Interviewer: The target is phosphoheptose isomerase from Flavobacteriales: MKDSIVLYNQIKQQVETLGFSVVNFDFDRPWGGFLVIDQQQLPLFISTFFDKIEINTSNNIKLSPKILIVNPKSRLSWQYHYRRKEIWSVYKGPIGVVKSENDLENPMGIYKSGDIITFDIQERHRLIGLEDIGIVAEIWQHIDIKNPSDEDDIVRLQDDYYRK

The starting design is a 77-residue minibinder: NDDDEDLLVNIMLLKIVMIVMKEAKGLSAEGRAVVRRAIIRVFGEKIERSELKGVLESLQALVRAAAEEDERRARQQ

Backbone model:
């Protein structure tokens, strides 16, 4: 669906018009895509998307700002991470989220624009697109600044797209 | 069709936001943050073409209100 690429680029332009620098992006994920925001703009990112909560920004804490885009009726893998926690702010809702302390999926929760969702280390989670495109502002909270999380720090328990 | 209309509205909305962000450059950091958060709410909503003029006017009014607040704070210091 090449129409998705036009929409993803419009979202990227929206984010850039707000004053953010997108230093990397991936529009080839089967469920949607993501934008990587310039690390140096973390204070701007927090004041924009996370103004209602306190986020620890001490020099010994590494945080990575991202924007996630999920297609309608698509879902990310049922997954967890060893080397990061995550905080989400719903930029464009409604979206679905499944989260659990174990491998069994709980019933899906529905979250609206402006809602905040947090995930602890190894907490299982899945972002789900509902009737319209969903957009989430995401902060990766790395556990160890010397060994930061990355895109390979993922265990997929179930994936609609059969990725390992 | 509906897809073409959505694309047109998105283009026009982006132009509105560019105008508003340019007008907001002189605001305090607090004022710019208020304007930026209002824009996020607009981007997160389904906006009809007939609403675009109102969106521009509302955001411009917010910029003016933020500028007045900056002026008030400056006089109190």
């Amino acid at each position: 669906m090449k129409d998705s690429i036009v929409l993803y680029n419009q979202i990227k332009q929206q984010v850039e018009t707000l004053g953010f620098s997108v230093v990397n992006f991936d529009f080839d994920r089967p469920w949607g895509g993501f934008l990587v925001i310039d690390q140096q703009q973390l204070p701007l990112f927090i004041s924009t998307f996370f103004d209602k909560i306190e986020i620890n920004t001490s020099n010994n804490i590494k945080l990575s700002p991202k924007i996630l885009i999920v297609n309608p009726k698509s879902r990310l893998s049922w997954q967890y991470h060893y080397r990061r926690k995550e905080i989400w702010s719903v930029y464009k809702g409604p979206i679905g989220v499944v989260k659990s302390e174990n491998d069994l999926e709980n019933p899906m929760g529905i979250y609206k624009s402006g809602d905040i969702i947090t995930f602890d280390i190894q907490e299982r989670h899945r972002l789900i697109g509902l009737e319209d495109i969903g957009i989430v502002a995401e902060i990766w909270q790395h556990i160890d600044i010397k060994n930061p999380s990355d895109e390979d720090d993922i265990v997929r328990l179930q994936d609609d797209y059969y990725r390992k | 069709n509906d897809d073409d209309e959505d694309l047109l509205v998105n283009i026009m909305l982006l132009k509105i936001v560019m105008i508003v962000m340019k007008e907001a450059k002189g605001l305090s950091a607090e004022g710019r943050a208020v304007v930026r958060r209002a824009i996020i709410r607009v981007f997160g909503e389904k906006i009809e073409r007939s609403e675009l003029k109102g969106v521009l006017e509302s955001l411009q009014a917010l910029v003016r209100a933020a500028a007045e607040e900056d002026e008030r704070r400056a006089r109190q210091q």

Where do they meet?

Designer: The binder's helix 1 lies along target Q10, Q13, T17 and L18. Its helix 2 covers target L18, F49 and Y91 and reaches S47, T48 and D51. These structures and all the outcomes are computed, with nothing measured.

Interviewer: The first step pairs L14Y with R37K. Binder L14 rests against target Q13 and T17. Binder R37 hydrogen-bonds to the target's S47 backbone, touches T48 and forms a salt bridge with D51. Does the pair improve predicted binding?

Designer: No, it is predicted to bind far worse, with no reliable placement on the target. Tyrosine adds bulk and lysine has fewer hydrogen-bond donors than arginine, so either could be responsible.

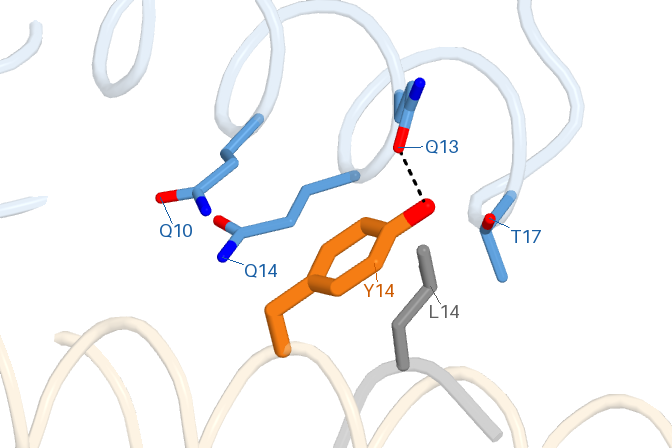
Binder substitution L14Y is shown with the old side chain gray, the new one orange and target Q10, Q13, Q14 and T17 blue. In every panel, a dashed line is a polar contact in that particular model; the text counts only contacts that most of the models share.

Interviewer: Binder N10 hydrogen-bonds to target Q10, while binder E30 has no steady partner on the target. If built, would an N10D, E30R variant beat the start?

Designer: Probably not; it is expected to fall far short. No dependable complex emerges. Aspartate cannot donate a hydrogen bond as asparagine does, but the charge reversal at 30 may also matter.

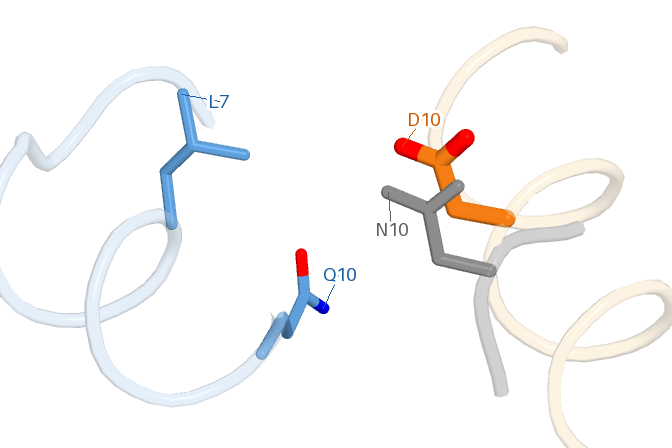
Binder N10D is shown near target L7 and Q10.

Interviewer: Binder M21, in helix 1, leans on target L18. What happens with M21Y?

Designer: Predicted binding goes down. The tyrosine touches target Q14 and L18 and hydrogen-bonds to Y91, but the binder shifts. Its N10 loses the bond to target Q10, and its D6 nears the like-charged target D132. Fitting the ring seems to cost more than it gains.

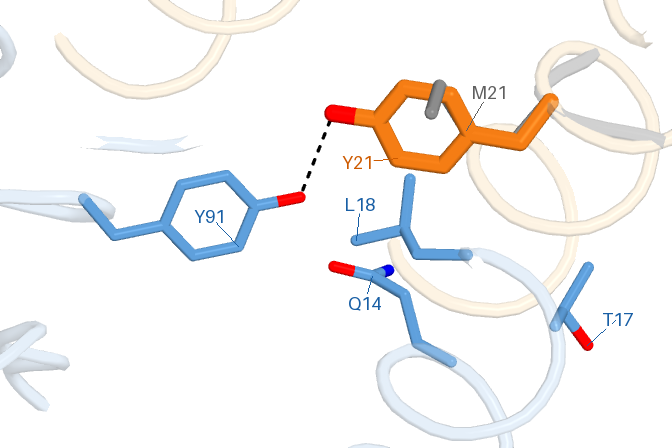
Binder M21Y is shown with target Q14, T17, L18 and Y91, the old binder overlaid on the new pose.

Interviewer: Binder I11 only grazes target Q10, and binder R37 holds target S47, T48 and D51. Does I11V with R37K help?

Designer: No, modelled binding is worse. V11 makes no steady contact. K37 keeps the salt bridge to target D51 but loses S47 and T48, suggesting that charge alone is insufficient, though I11V may contribute.

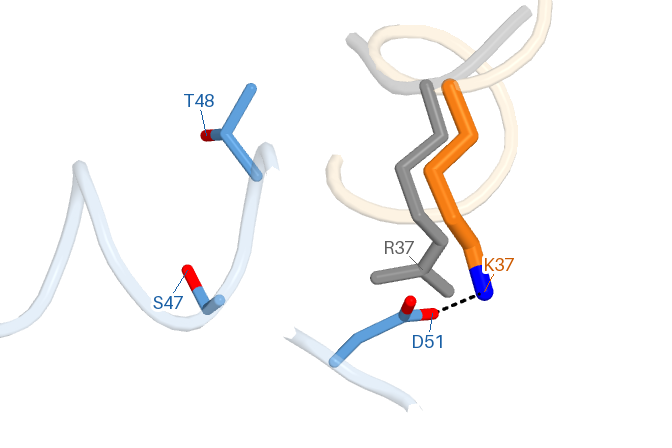
Binder R37K is shown beside target S47, T48 and D51.

Interviewer: Binder I40, in helix 2, nestles among target L18, T48, F49 and Y91. Would I40L beat the start?

Designer: Probably not; they are predicted to be about even. Leucine keeps those contacts except L18, and binder R37 slips off target T48. Similar size and greasiness may explain the tie.

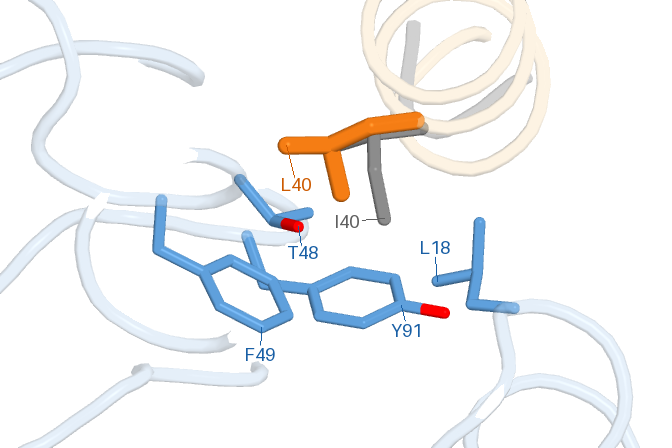
Binder I40L is shown among target L18, T48, F49 and Y91.

Interviewer: What happens with L14E, replacing the binder leucine against target Q13 and T17?

Designer: Predicted binding stays about level. Glutamate keeps both contacts and hydrogen-bonds to T17, so this polar patch apparently tolerates a flexible, charged neighbor. The start remains the best design so far.

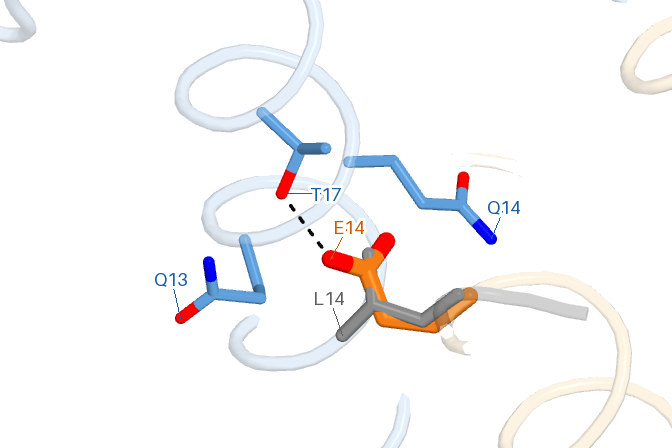
Binder L14E is shown with target Q13, Q14 and T17.

Interviewer: M21W and R37Q change the binder's contact with target L18 and its link to target S47, T48 and D51. Do they help?

Designer: No, computed binding is far worse, and the binder's position becomes uncertain. Tryptophan may crowd the interface and glutamine cannot form a salt bridge, but this step doesn't separate the two.

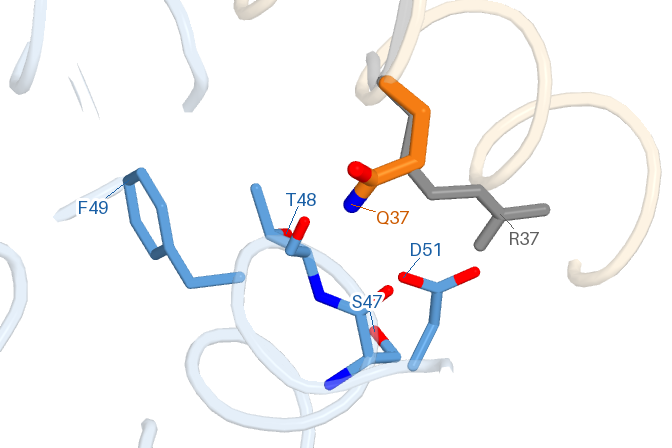
Binder R37Q is overlaid on the earlier pose, by target S47, T48, F49 and D51.

Interviewer: Binder F43, in helix 2, lies against target Q14, L18 and Y91. Would F43E, with R37N at the salt bridge, beat the start?

Designer: Probably not; the prediction puts it far behind, without a trustworthy arrangement. The pair removes a positive charge near target D51 and offers a negative one to a largely nonpolar patch. Both could hurt.

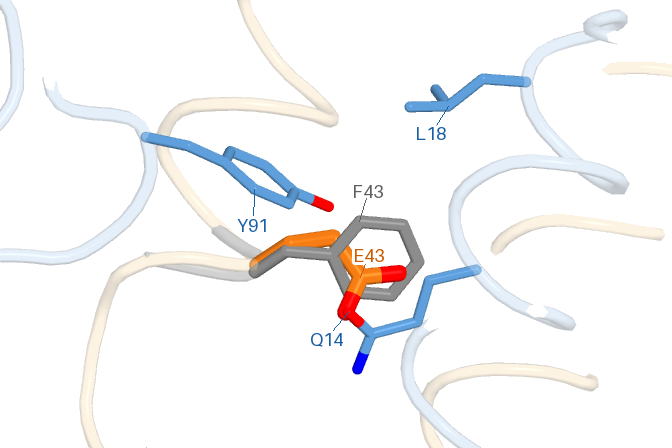
Binder F43E is overlaid on the earlier pose, by target Q14, L18 and Y91.

Interviewer: Binder V17 sits against target T17. What happens with V17Y?

Designer: Binding is expected to drop. The ring only brushes target Q14 and T17, while binder L14 loses target T17 and binder F43 loses target L18. Its bulk may prop the surfaces apart.

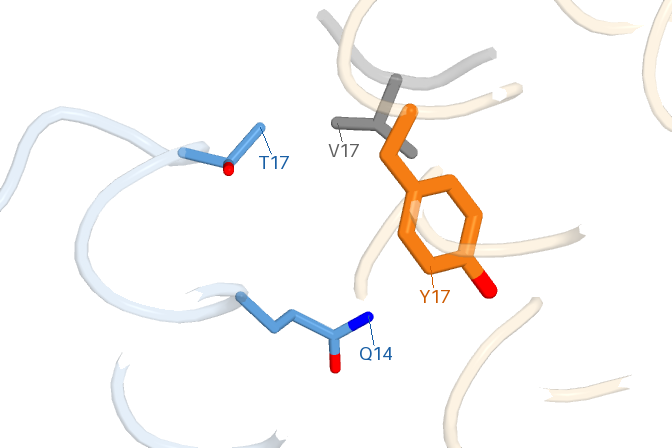
Binder V17Y is shown near target Q14 and T17.

Interviewer: Does F43R help, replacing the binder ring that meets target Q14, L18 and Y91?

Designer: No, predicted binding weakens. Arginine hydrogen-bonds to target Q14 and still touches Y91, but leaves L18. Helix 1 trades contacts too, losing binder N10's bond to target Q10. The new polar bond probably cannot replace the ring's hydrophobic fit.

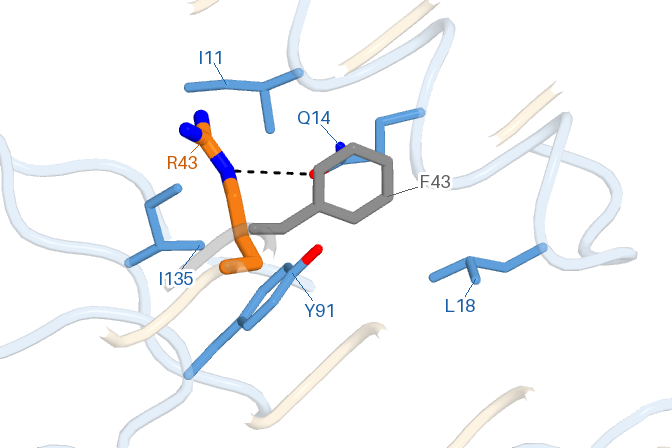
Binder F43R is shown with target residues including Q14, L18 and Y91.

Interviewer: Would I40V, at the binder position meeting target L18, T48, F49 and Y91, beat the start?

Designer: Most likely, yes, and by a large predicted margin. Valine touches target L18 and F49, and binder L7 now reaches target V6. Since leucine makes little difference here, a smaller side chain may let the binder seat better, though the contacts don't fully explain so large a gain. I40V is carried forward.

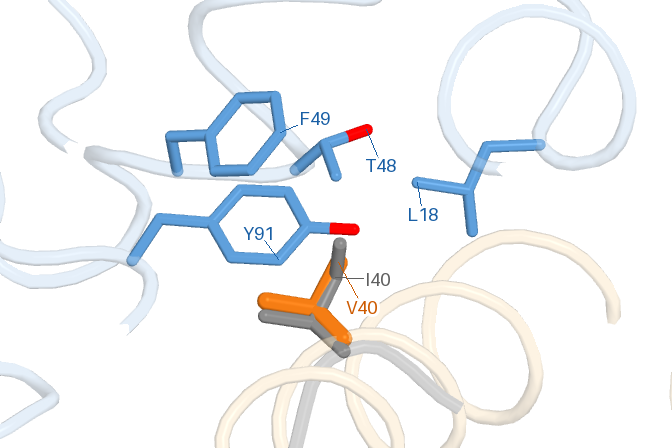
Binder I40V is shown among target L18, T48, F49 and Y91.

Interviewer: In that design, G44 in helix 2 skims target Y91, K92 and S113. What happens with G44W?

Designer: Modelled binding goes down. Tryptophan hydrogen-bonds to the target's Y91 backbone and touches S113 and G114. But binder L7 leaves target V6, and binder L7 and N10 lose their bonds to target Q10. The ring may lever helix 1 away.

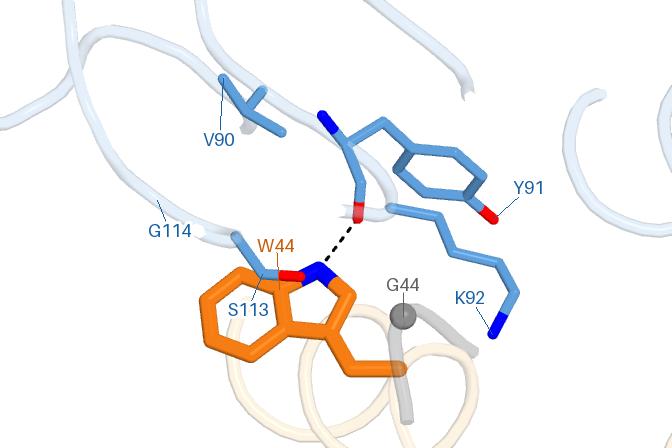
Binder G44W is shown with target V90, Y91, K92, S113 and G114.

Interviewer: Does M21Y with G44E help, changing the binder residues beside target L18 and around Y91?

Designer: No, it is predicted to bind far worse than the I40V design, with no settled placement. M21Y is unfavorable alone in the starting design, so glutamate's share is unclear.

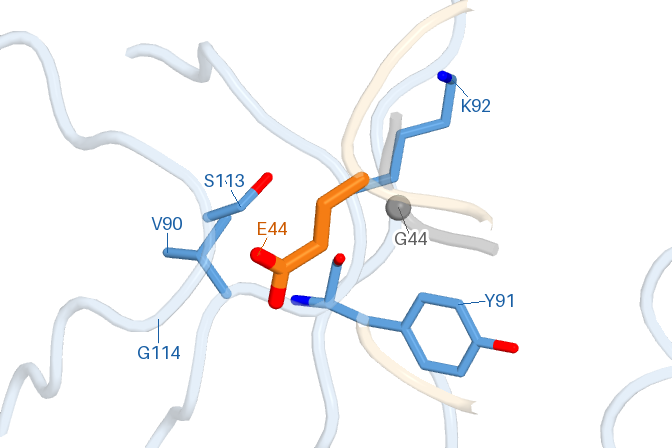
Binder G44E is overlaid on the earlier pose, near target Y91, K92 and S113.

Interviewer: Would M21Y with G44Y, at those same contacts, beat the best design so far?

Designer: Probably not; it is expected to trail badly, and the modelled complex is unreliable. Added bulk at both positions is a plausible cause.

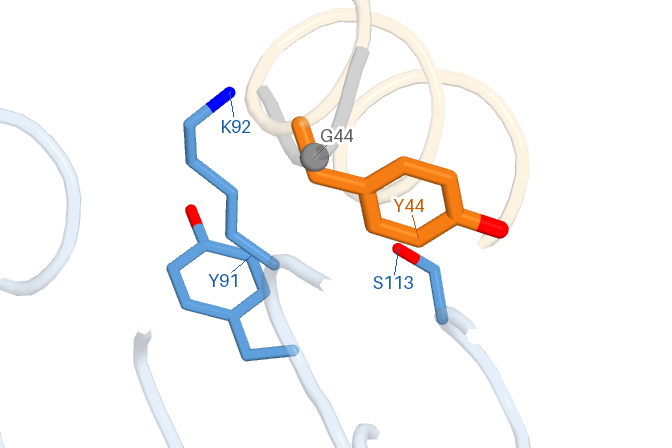
Binder G44Y is shown beside target Y91, K92 and S113.

Interviewer: What happens with R37V, replacing the binder arginine that spans target S47, T48 and D51?

Designer: Predicted binding falls. Valine still touches target D51, but the salt bridge and backbone bond vanish, and binder L7 loses its hold on target V6 and Q10. Arginine's reach and polar tip both seem useful.

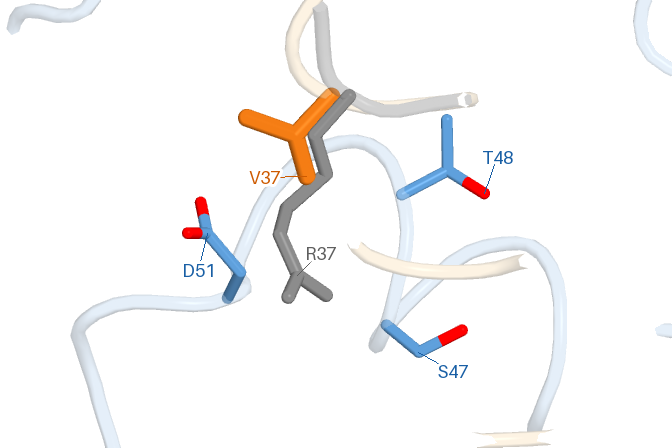
Binder R37V is shown with target S47, T48 and D51.

Interviewer: Next door, binder R36 hydrogen-bonds to the target's L18 backbone and lies along L44 and T48. Does R36M help?

Designer: No, computed binding is far worse, with no convincing docked position. Methionine is long but cannot donate that hydrogen bond, which suggests the bond is an anchor.

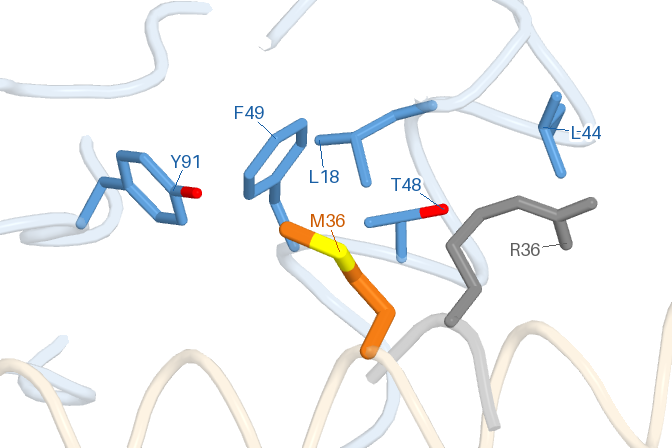
Binder R36M is shown among target L18, L44, T48, F49 and Y91.

Interviewer: Would N10D with R36Q come out ahead? The original binder residues bond to target Q10 and the target's L18 backbone, respectively.

Designer: Probably not; it is predicted to fall far short, and its placement is doubtful. Glutamine may lack the reach or charge of arginine, though N10D could also contribute.

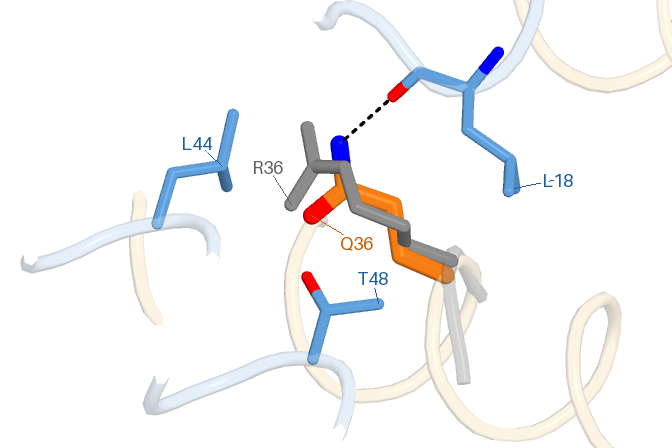
Binder R36Q is shown near target L18, L44 and T48.

Interviewer: Binder V17 rests on target T17, which binder M18 scarcely reaches. What happens with V17A and M18K together?

Designer: Predicted binding goes up. The roles swap: A17 only grazes target T17, while K18 lies against it. Alanine may make room, consistent with tyrosine faring worse there, and lysine's long chain may suit this partly polar surface. Neither earns the credit alone, and both are kept.

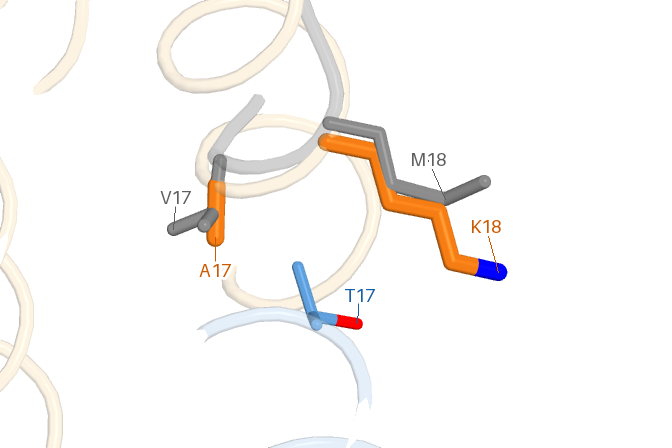
Binder V17A and M18K are shown beside target T17.

Interviewer: Which design ranks best overall?

Designer: The one carrying V17A, M18K and I40V, which has a confidently modelled interface and is predicted to bind far better than the start: NDDDEDLLVNIMLLKIAKIVMKEAKGLSAEGRAVVRRAIVRVFGEKIERSELKGVLESLQALVRAAAEEDERRARQQ

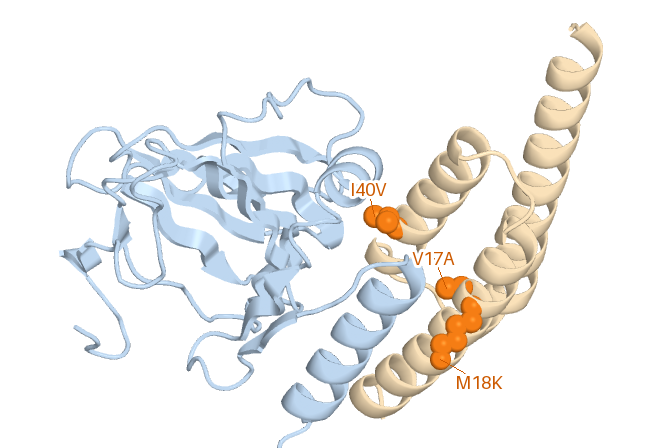
The whole final complex is shown with the target pale blue, the binder pale orange and side chains that differ from the start as orange spheres.

Interviewer: What does this target want from a binder?

Designer: The predictions favor a hydrophobic center, with binder M21, I39, V40 and F43 gathered around target L18, and V40 also meeting target F49 and Y91. At position 40, valine is preferred to isoleucine or leucine.

Beside that center they favor arginines: binder R36 bonding to the target's L18 backbone, and binder R37 to the target's S47 backbone and D51. Along helix 1, binder L7 and N10 hold target Q10, position 14 accepts leucine or glutamate, and A17 with K18 suits the surface at target T17.

They disfavor large rings at binder positions 17, 21 and 44, a charged residue at 43, and replacing either arginine. A new hydrogen bond seems worth little when making it disturbs the fit elsewhere.